The starting design is a nanobody directed at SoxS, a bacterial regulatory protein.

SoxS sequence: MSHQKIIQDLIAWIDEHIDQPLNIDVVAKKSGYSKWYLQRMFRTVTHQTLGDYIRQRRLLLAAVELRTTERPIFDIAMDLGYVSQQTFSRVFRRQFDRTPSDYRHRL

Starting nanobody: QVQLQESGGGLVQAGGSLRLSCTASGRTFLIFLMGWFRQAPGKEREFVATVLSNRRRTDYADSVKGRFTISRDNAKNTVYLQMNSLKPEDTAVYYCAAIDVSGGGSPLEFRYWGQGTQVTVSS

A model of the two together, with the target as the first chain:
């Protein structure tokens, strides 16, 4: 099985579990590869780290929640594993150039 | 870049069913959000349905809830729209659309669009 197919299958699995606890140990166990080899293979195929991929997809899921639900921003942040709403807002703004509140209200 | 190709449109009697397909190709490994919009002659393009890459998060326009079902096959980067209990009001060109931020851009902005497939529902 090619590295590209292995990583493509893993990415599909990651996206199906993006709203659950995902760290490198969980993903490596699923893949059957060492953390080191997995990270190298992932970077070669995708041109980004596994951690960056997961963070980016979680922020995209947050954007969906902000626009399609009325859930409090605090709850969205906690469900995605952020230690605080302040931390979530800073990371979201860095990625998308607006706060979660501004994004929700189309500002 | 990402290219979207729709198929499955056609002519169907009211009350009938039709299944649309849209396949994404190009420089991408998994499209984050895929969906369908439609435009009837003389009207603005309107949202129909979307499905997230986790295959569980779906959204529908009120006008199609209970009649249309969106699904996707992530291995093929293909999205489907099963349209049941079709009404003449469903007549439109149906467009596949996608959000894929691997090439950059704002979240929830549909940057990629297909050419459209005609659906005509006769009385």
């Amino acid at each position: 099985m090619s590295h590209q197919k292995i990583i493509q299958d893993l990415i599909a699995w990651i996206d199906e579990h993006i709203d659950q606890p995902l760290n490198i140990d969980v993903v490596a166990k699923k893949s059957g590869y060492s953390k080191w080899y997995l990270q190298r293979m992932f970077r070669t195929v995708t041109h980004q780290t596994l951690g960056d991929y997961i963070r980016q997809r979680r922020l995209l899921l947050a954007a969906v929640e902000l626009r399609t639900t009325e859930r409090p921003i605090f709850d969205i942040a906690m469900d995605l594993g952020y230690v605080s709403q302040q931390t979530f807002s800073r990371v979201f703004r860095r990625q998308f150039d607006r706060t979660p509140s501004d994004y929700r209200h189309r500002l | 870049q990402v290219q979207l190709q729709e198929s499955g449109g056609g002519l169907v009697q009211a009350g009938g069913s039709l299944r649309l397909s849209c396949t994404a190709s190009g420089r991408t490994f998994l499209i984050f959000l895929m969906g369908w919009f439609r435009q009837a002659p003389g009207k603005e393009r309107e949202f129909v349905a979307t499905v997230l890459s986790n295959r569980r998060r779906t959204d529908y326009a009120d006008s199609v809830k209970g009649r249309f079902t969106i699904s996707r096959d992530n291995a093929k980067n293909t999205v489907y729209l099963q349209m049941n209990s079709l009404k003449p009001e469903d007549t439109a060109v149906y467009y596949c659309a996608a959000i894929d931020v691997s090439g950059g851009g704002s979240p929830l902005e549909f940057r990629y669009w297909g050419q459209g497939t005609q659906v005509t529902v006769s009385s």

Every structure here is computed, and every gain, loss or lack of change is an estimate rather than a measurement. Numbering runs sequentially along each chain, not by an antibody scheme. Residues belong to the nanobody unless assigned to SoxS or the target.

The nanobody sits on a mostly helical surface. F32, L52, V101 and L108 cover a hydrophobic patch formed by target L60, L61, A63 and V64, while P107 rests on target F96 and Y103. F29 meets target I11, and the CDR2 arginines form salt bridges with target E16, D19 and E65.

## Round 1

F32→M replaces the CDR1 ring lying on target L60, L61 and V64, and R56→N removes an arginine bonded to target D19 and the E16 backbone. The variant ranks far lower than the start. It has no reliable pose, so weaker packing and a lost salt bridge are only possible explanations.

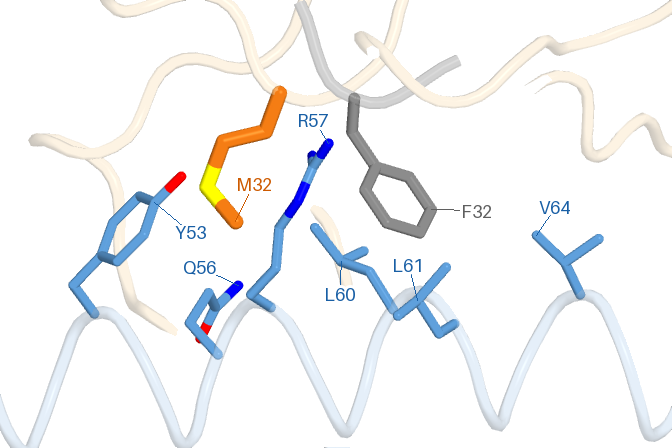
F32→M beside target L60, L61 and V64, with the old side chain gray, the new one orange and target residues blue. These views use one predicted model apiece and draw its polar contacts as dashes; the discussion ignores those that don't recur across predictions.

## Round 2

The edits are F29→M, S53→N and S106→W. F29 contacts target I11, S53 lies against target D15, and S106 grazes target R98. Together they are predicted to destabilize the complex greatly. The nanobody cannot be placed with confidence, leaving the cause open.

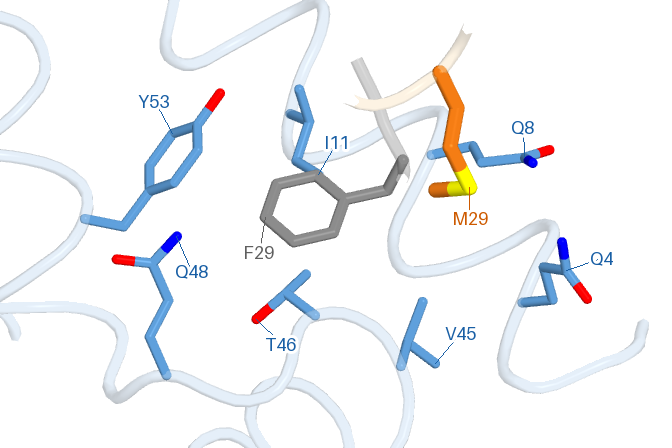
F29→M near target Q8, I11 and V45.

## Round 3

L30→P alters a residue just reaching target R57, and S53→L alters the serine against target D15. This pair ranks much lower. No dependable pose emerges; proline may distort CDR1 by restricting its backbone, but its effect is not isolated.

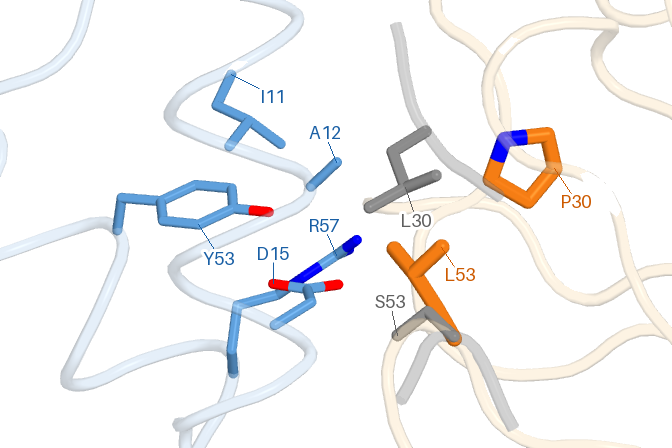
L30→P and S53→L, laid onto the earlier pose, with target D15, Y53 and R57.

## Round 4

L52→V shortens a CDR2 side chain on target V64, and G103→S changes a CDR3 residue with no persistent contact. The variant ranks higher and becomes the current lead.

V52 still meets target V64, and S103 brushes target Q95. F29 gains target Q8 and V45, and V101 gains target Y53, while S53 leaves target D15 and R57 loses its hydrogen bond to target T68. The nanobody may be settling into better overall packing.

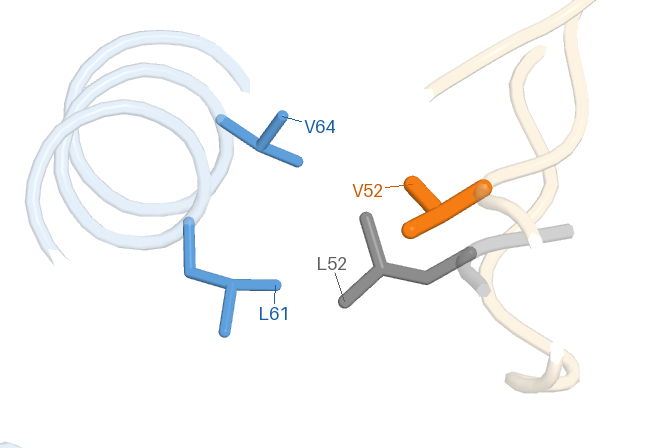
L52→V next to target L61 and V64.

## Round 5

CDR1 receives L30→D, I31→F and F32→W. In the current lead, L30 rests on target T46 and Y53, the I31 backbone bonds to target R57, and F32 covers target R57, L60, L61 and V64. A large destabilization is predicted, with no credible pose. Burying a charge or crowding the loop with larger rings could each contribute.

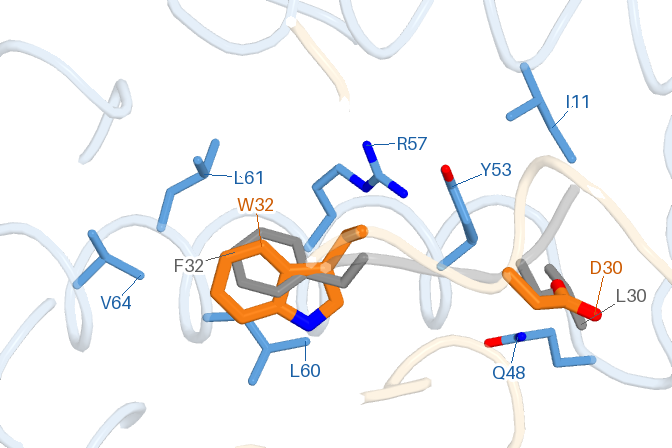
F32→W and L30→D, overlaid on the earlier pose, with target Y53, R57, L60 and L61.

## Round 6

This round combines I31→L, R56→D and R57→K. I31 has its backbone bond to target R57, R56 by now lacks a steady partner, and the nanobody's R57 pairs with target E65. The edits are predicted to stabilize the complex, and all carry forward.

K57 trades the salt bridge for packing against target V64 and a hydrogen bond to target T68. L31 only skims target R57, D56 stays unengaged, and R55 gains target L61. Lysine plausibly suits the patch's edge, offering both a hydrocarbon stem and a polar tip, though the credit cannot be divided.

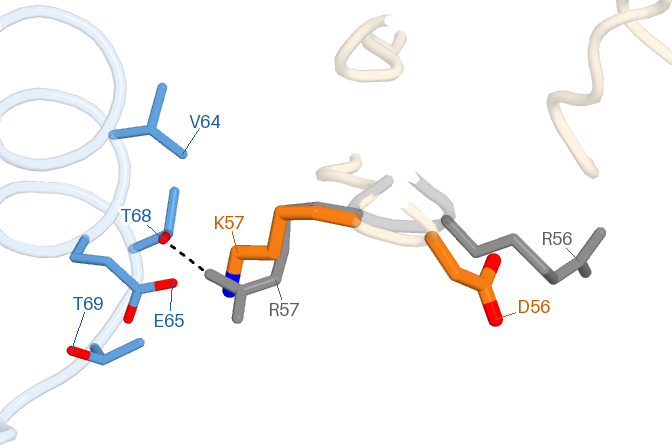
R57→K and R56→D with target V64, E65 and T68.

## Round 7

L31→I restores isoleucine at a light contact with target R57, and V52→G removes a side chain now loosely touching target R57, L61 and V64. The result ranks far below the current lead and has no trustworthy pose. Since earlier leads accommodate I31, glycine is the likelier cause, perhaps by leaving a cavity or loosening CDR2.

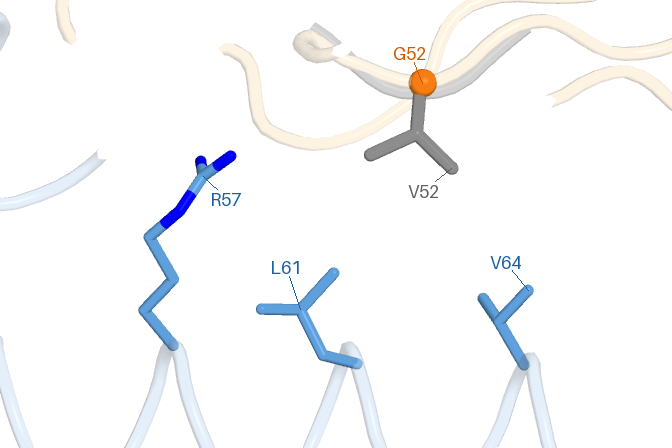
V52→G, placed on the earlier pose, near target R57, L61 and V64.

## Round 8

S53→E, V101→L and G105→E come together. S53 bonds to target R57 through backbone and side chain, V101 lies on target Y53 and Q56, and G105 grazes target Q95 and F96. The set is predicted to destabilize the complex strongly.

E53 keeps only the backbone bond, and E105 makes glancing contacts. L101 adds packing on target R57 and L60 and a backbone bond to target Q48, but R27 loses target H47 and L30 loses target T46. The added bulk may shift CDR1, and the new carboxylates may shed water without gaining good partners.

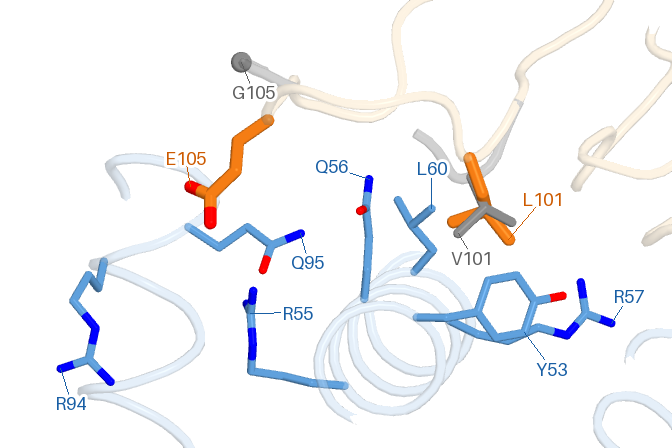
V101→L and G105→E with target Y53, Q56, L60 and Q95.

## Round 9

F32→Q changes the ring on the hydrophobic patch, and P107→L changes the proline against target F96 and Y103. The variant ranks much lower.

Q32 hydrogen-bonds to target R57 but gives up target L61 and V64, while L107 exchanges target Y103 for target L60. L30 also slips off target Y53. New polar bonding probably fails to repay the lost nonpolar coverage.

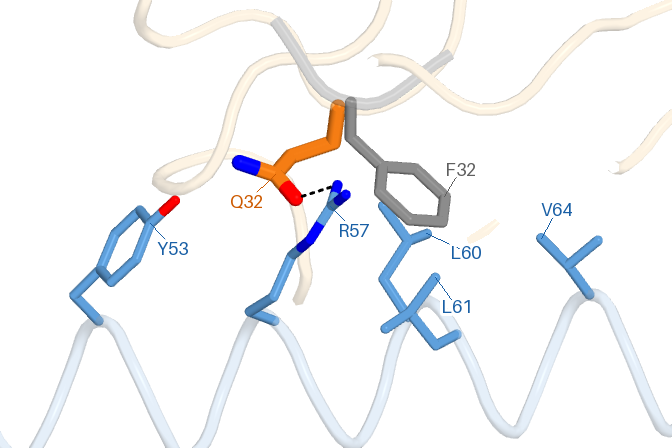
F32→Q among target R57, L60, L61 and V64.

## Round 10

CDR2 takes V52→K, R55→K and D59→S. V52 sits loosely by target R57, L61 and V64, R55 leans on target L61, and D59 touches target T68. The complex is predicted to be heavily destabilized, and its pose is uncertain. Lysine at 52 would bring positive charge close to nonpolar residues and an arginine, a possible mismatch.

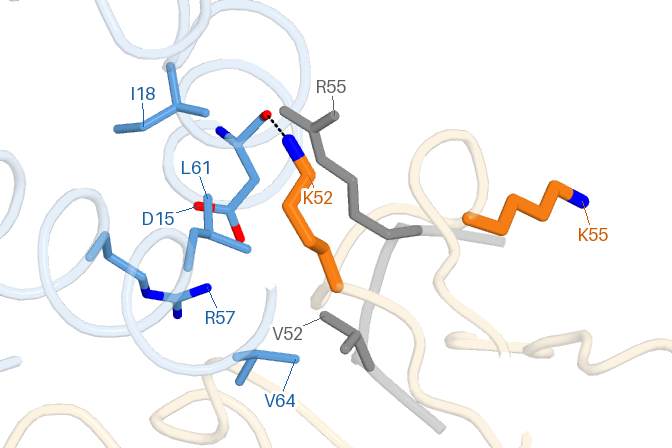
V52→K and R55→K near target R57, L61 and V64.

## Round 11

F29→L replaces a ring contacting target Q4, Q8 and V45, and S53→V replaces the serine hydrogen-bonded to target R57. Ranking higher, this variant takes over as the current lead.

L29 fits against target Q8 and I11. V53 retains the backbone bond to target R57, suggesting that the serine hydroxyl is dispensable. P107 gains target A63 and a backbone bond to target Y103, so part of the benefit may come from better seating of CDR3.

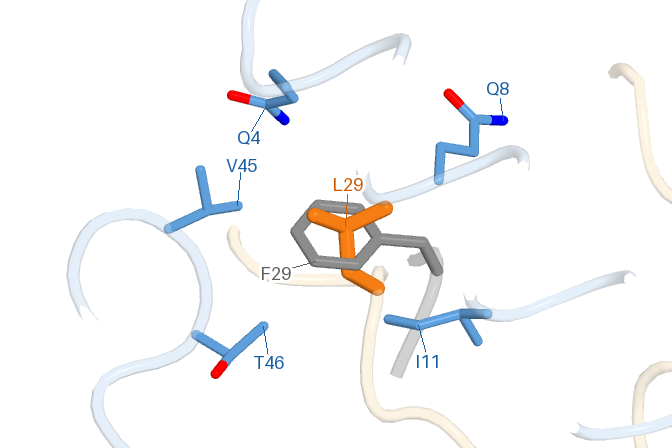
F29→L with target Q4, Q8, I11 and V45.

## Round 12

F32→Y adds a hydroxyl to the ring on the hydrophobic patch, and V101→I enlarges the residue on target Y53 and Q56. These edits are predicted to destabilize the complex substantially.

Y32 bonds to the backbone of target L60 and L61 but no longer packs against target L61 or V64. I101 extends to target R57 and L60, while R55 loses target L61 and P107 loses its bond to target Y103. The site may have little room for either addition.

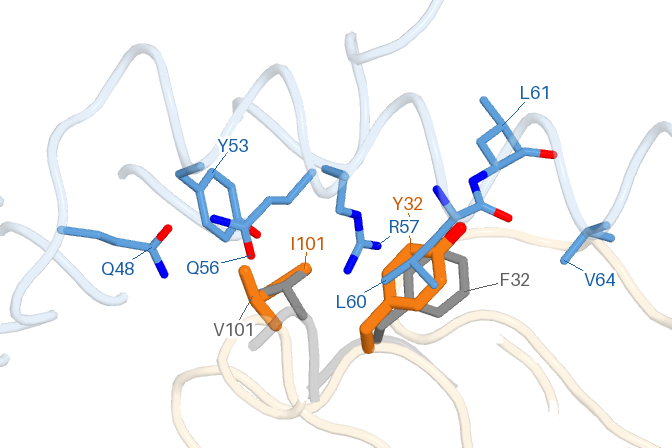
F32→Y and V101→I against target Y53, R57, L60 and L61.

## Round 13

The edits are F32→E, V101→Y and P107→Y. F32 covers the hydrophobic patch, V101 meets target Y53 and Q56, and P107 contacts target A63, F96 and Y103. The design ranks far lower, with no well-defined placement. A carboxylate facing leucines and bulky rings replacing compact residues are both plausible penalties.

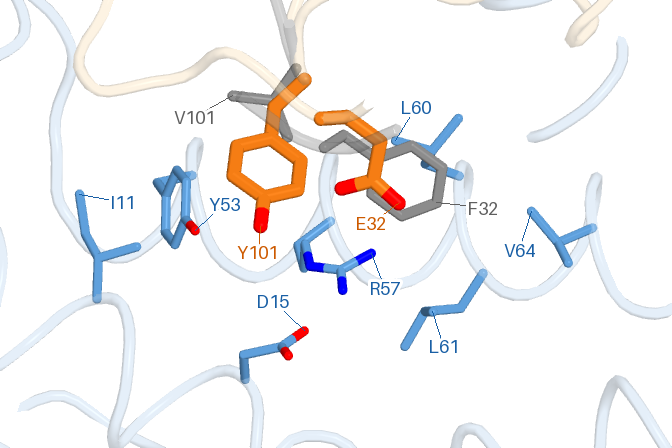
V101→Y and F32→E with target Y53, R57, L60 and V64.

## Round 14

L30→M changes the leucine on target T46 and Y53, and D59→Y changes the aspartate on target T68. The prediction is a large destabilization.

M30 keeps those contacts and adds a backbone bond to target R57. Y59 spreads over target L61, V64, E65 and T68, hydrogen-bonding to the glutamate. However, R55, K57 and P107 lose target L61, V64 and A63, respectively. Tyrosine may displace its neighbours, but the contacts do not clearly explain so large a drop.

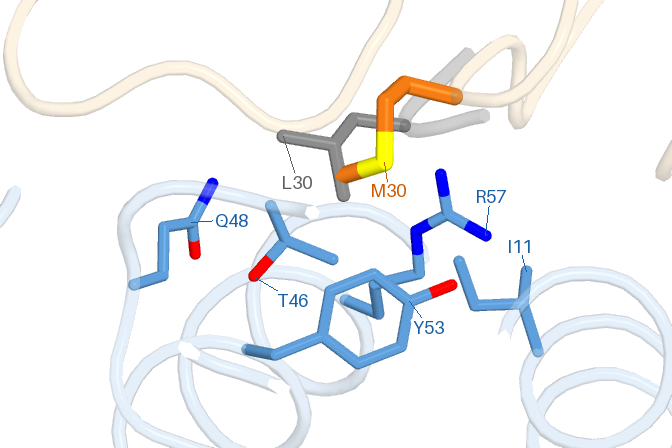
L30→M beside target T46, Y53 and R57.

## Round 15

L31→F enlarges a residue skimming target R57, and L108→V shortens one resting on target A63 and V64. The variant ranks far beneath the current lead and yields no reliable pose. Valine may fall short of the helix, or phenylalanine may crowd CDR1.

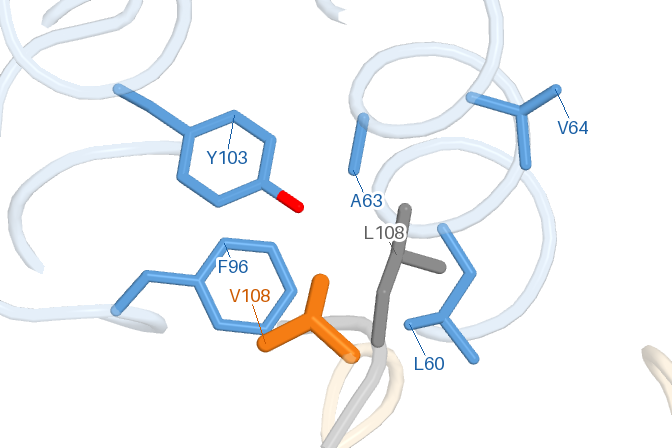
L108→V, superimposed on the earlier pose, with target A63, V64 and Y103.

## Round 16

R27→Y replaces an arginine lightly touching target T46 and H47. P107→D replaces the proline that contacts target A63, F96 and Y103 and bonds to the last through its backbone. Predicted stability is essentially unchanged, so the current lead stays.

Y27 bonds to the backbone of target V45. D107 forms salt bridges with target R67 and R98 and both touches and hydrogen-bonds to target Y103, while G105 and S106 gain contacts along target Q95 to D97. These gains may offset the lost proline packing.

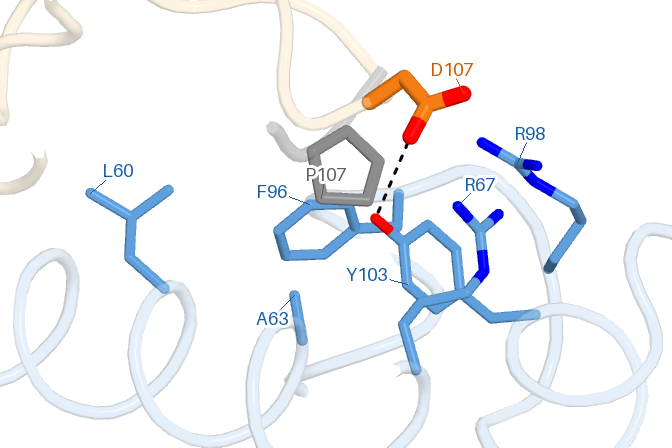
P107→D with target R67, F96, R98 and Y103.

## The resulting design

The overall best is the lead from round 11, which ranks far higher than the start and has a confidently predicted interface. It carries F29→L, I31→L, L52→V, S53→V, R56→D, R57→K and G103→S.

Final nanobody: QVQLQESGGGLVQAGGSLRLSCTASGRTLLLFLMGWFRQAPGKEREFVATVVVNRDKTDYADSVKGRFTISRDNAKNTVYLQMNSLKPEDTAVYYCAAIDVSSGGSPLEFRYWGQGTQVTVSS

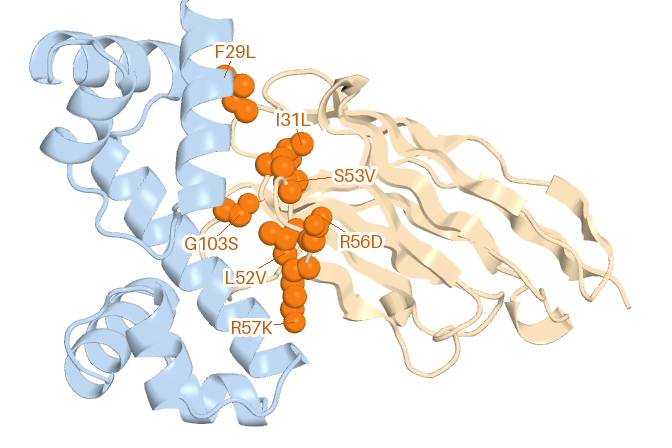
The final complex, with SoxS pale blue, the nanobody pale orange and side chains that differ from the start as orange spheres.

## What the predictions favor

Because edits come in groups, preferences at single positions are inferences. The predictions favor close nonpolar coverage of target L60, L61, A63 and V64, with phenylalanine at 32, valine at 52 and leucine at 108. Around this core they favor aliphatic side chains: L29 on target Q8 and I11, L30 on target T46 and Y53, and a compact V101 on target Y53 and Q56.

At the rim they favor hydrogen bonds, from the V53 backbone to target R57, N54 to target D15, K57 to target T68 and S106 to target R98. Position 107 appears to accept either proline against the target's aromatic rings or aspartate paired with its arginines.

The predictions disfavor replacing F32, putting glycine or lysine at 52, and enlarging V101: every variant with such an edit ranks far lower. Extra contacts are no assurance of higher predicted affinity, especially when they cost existing packing.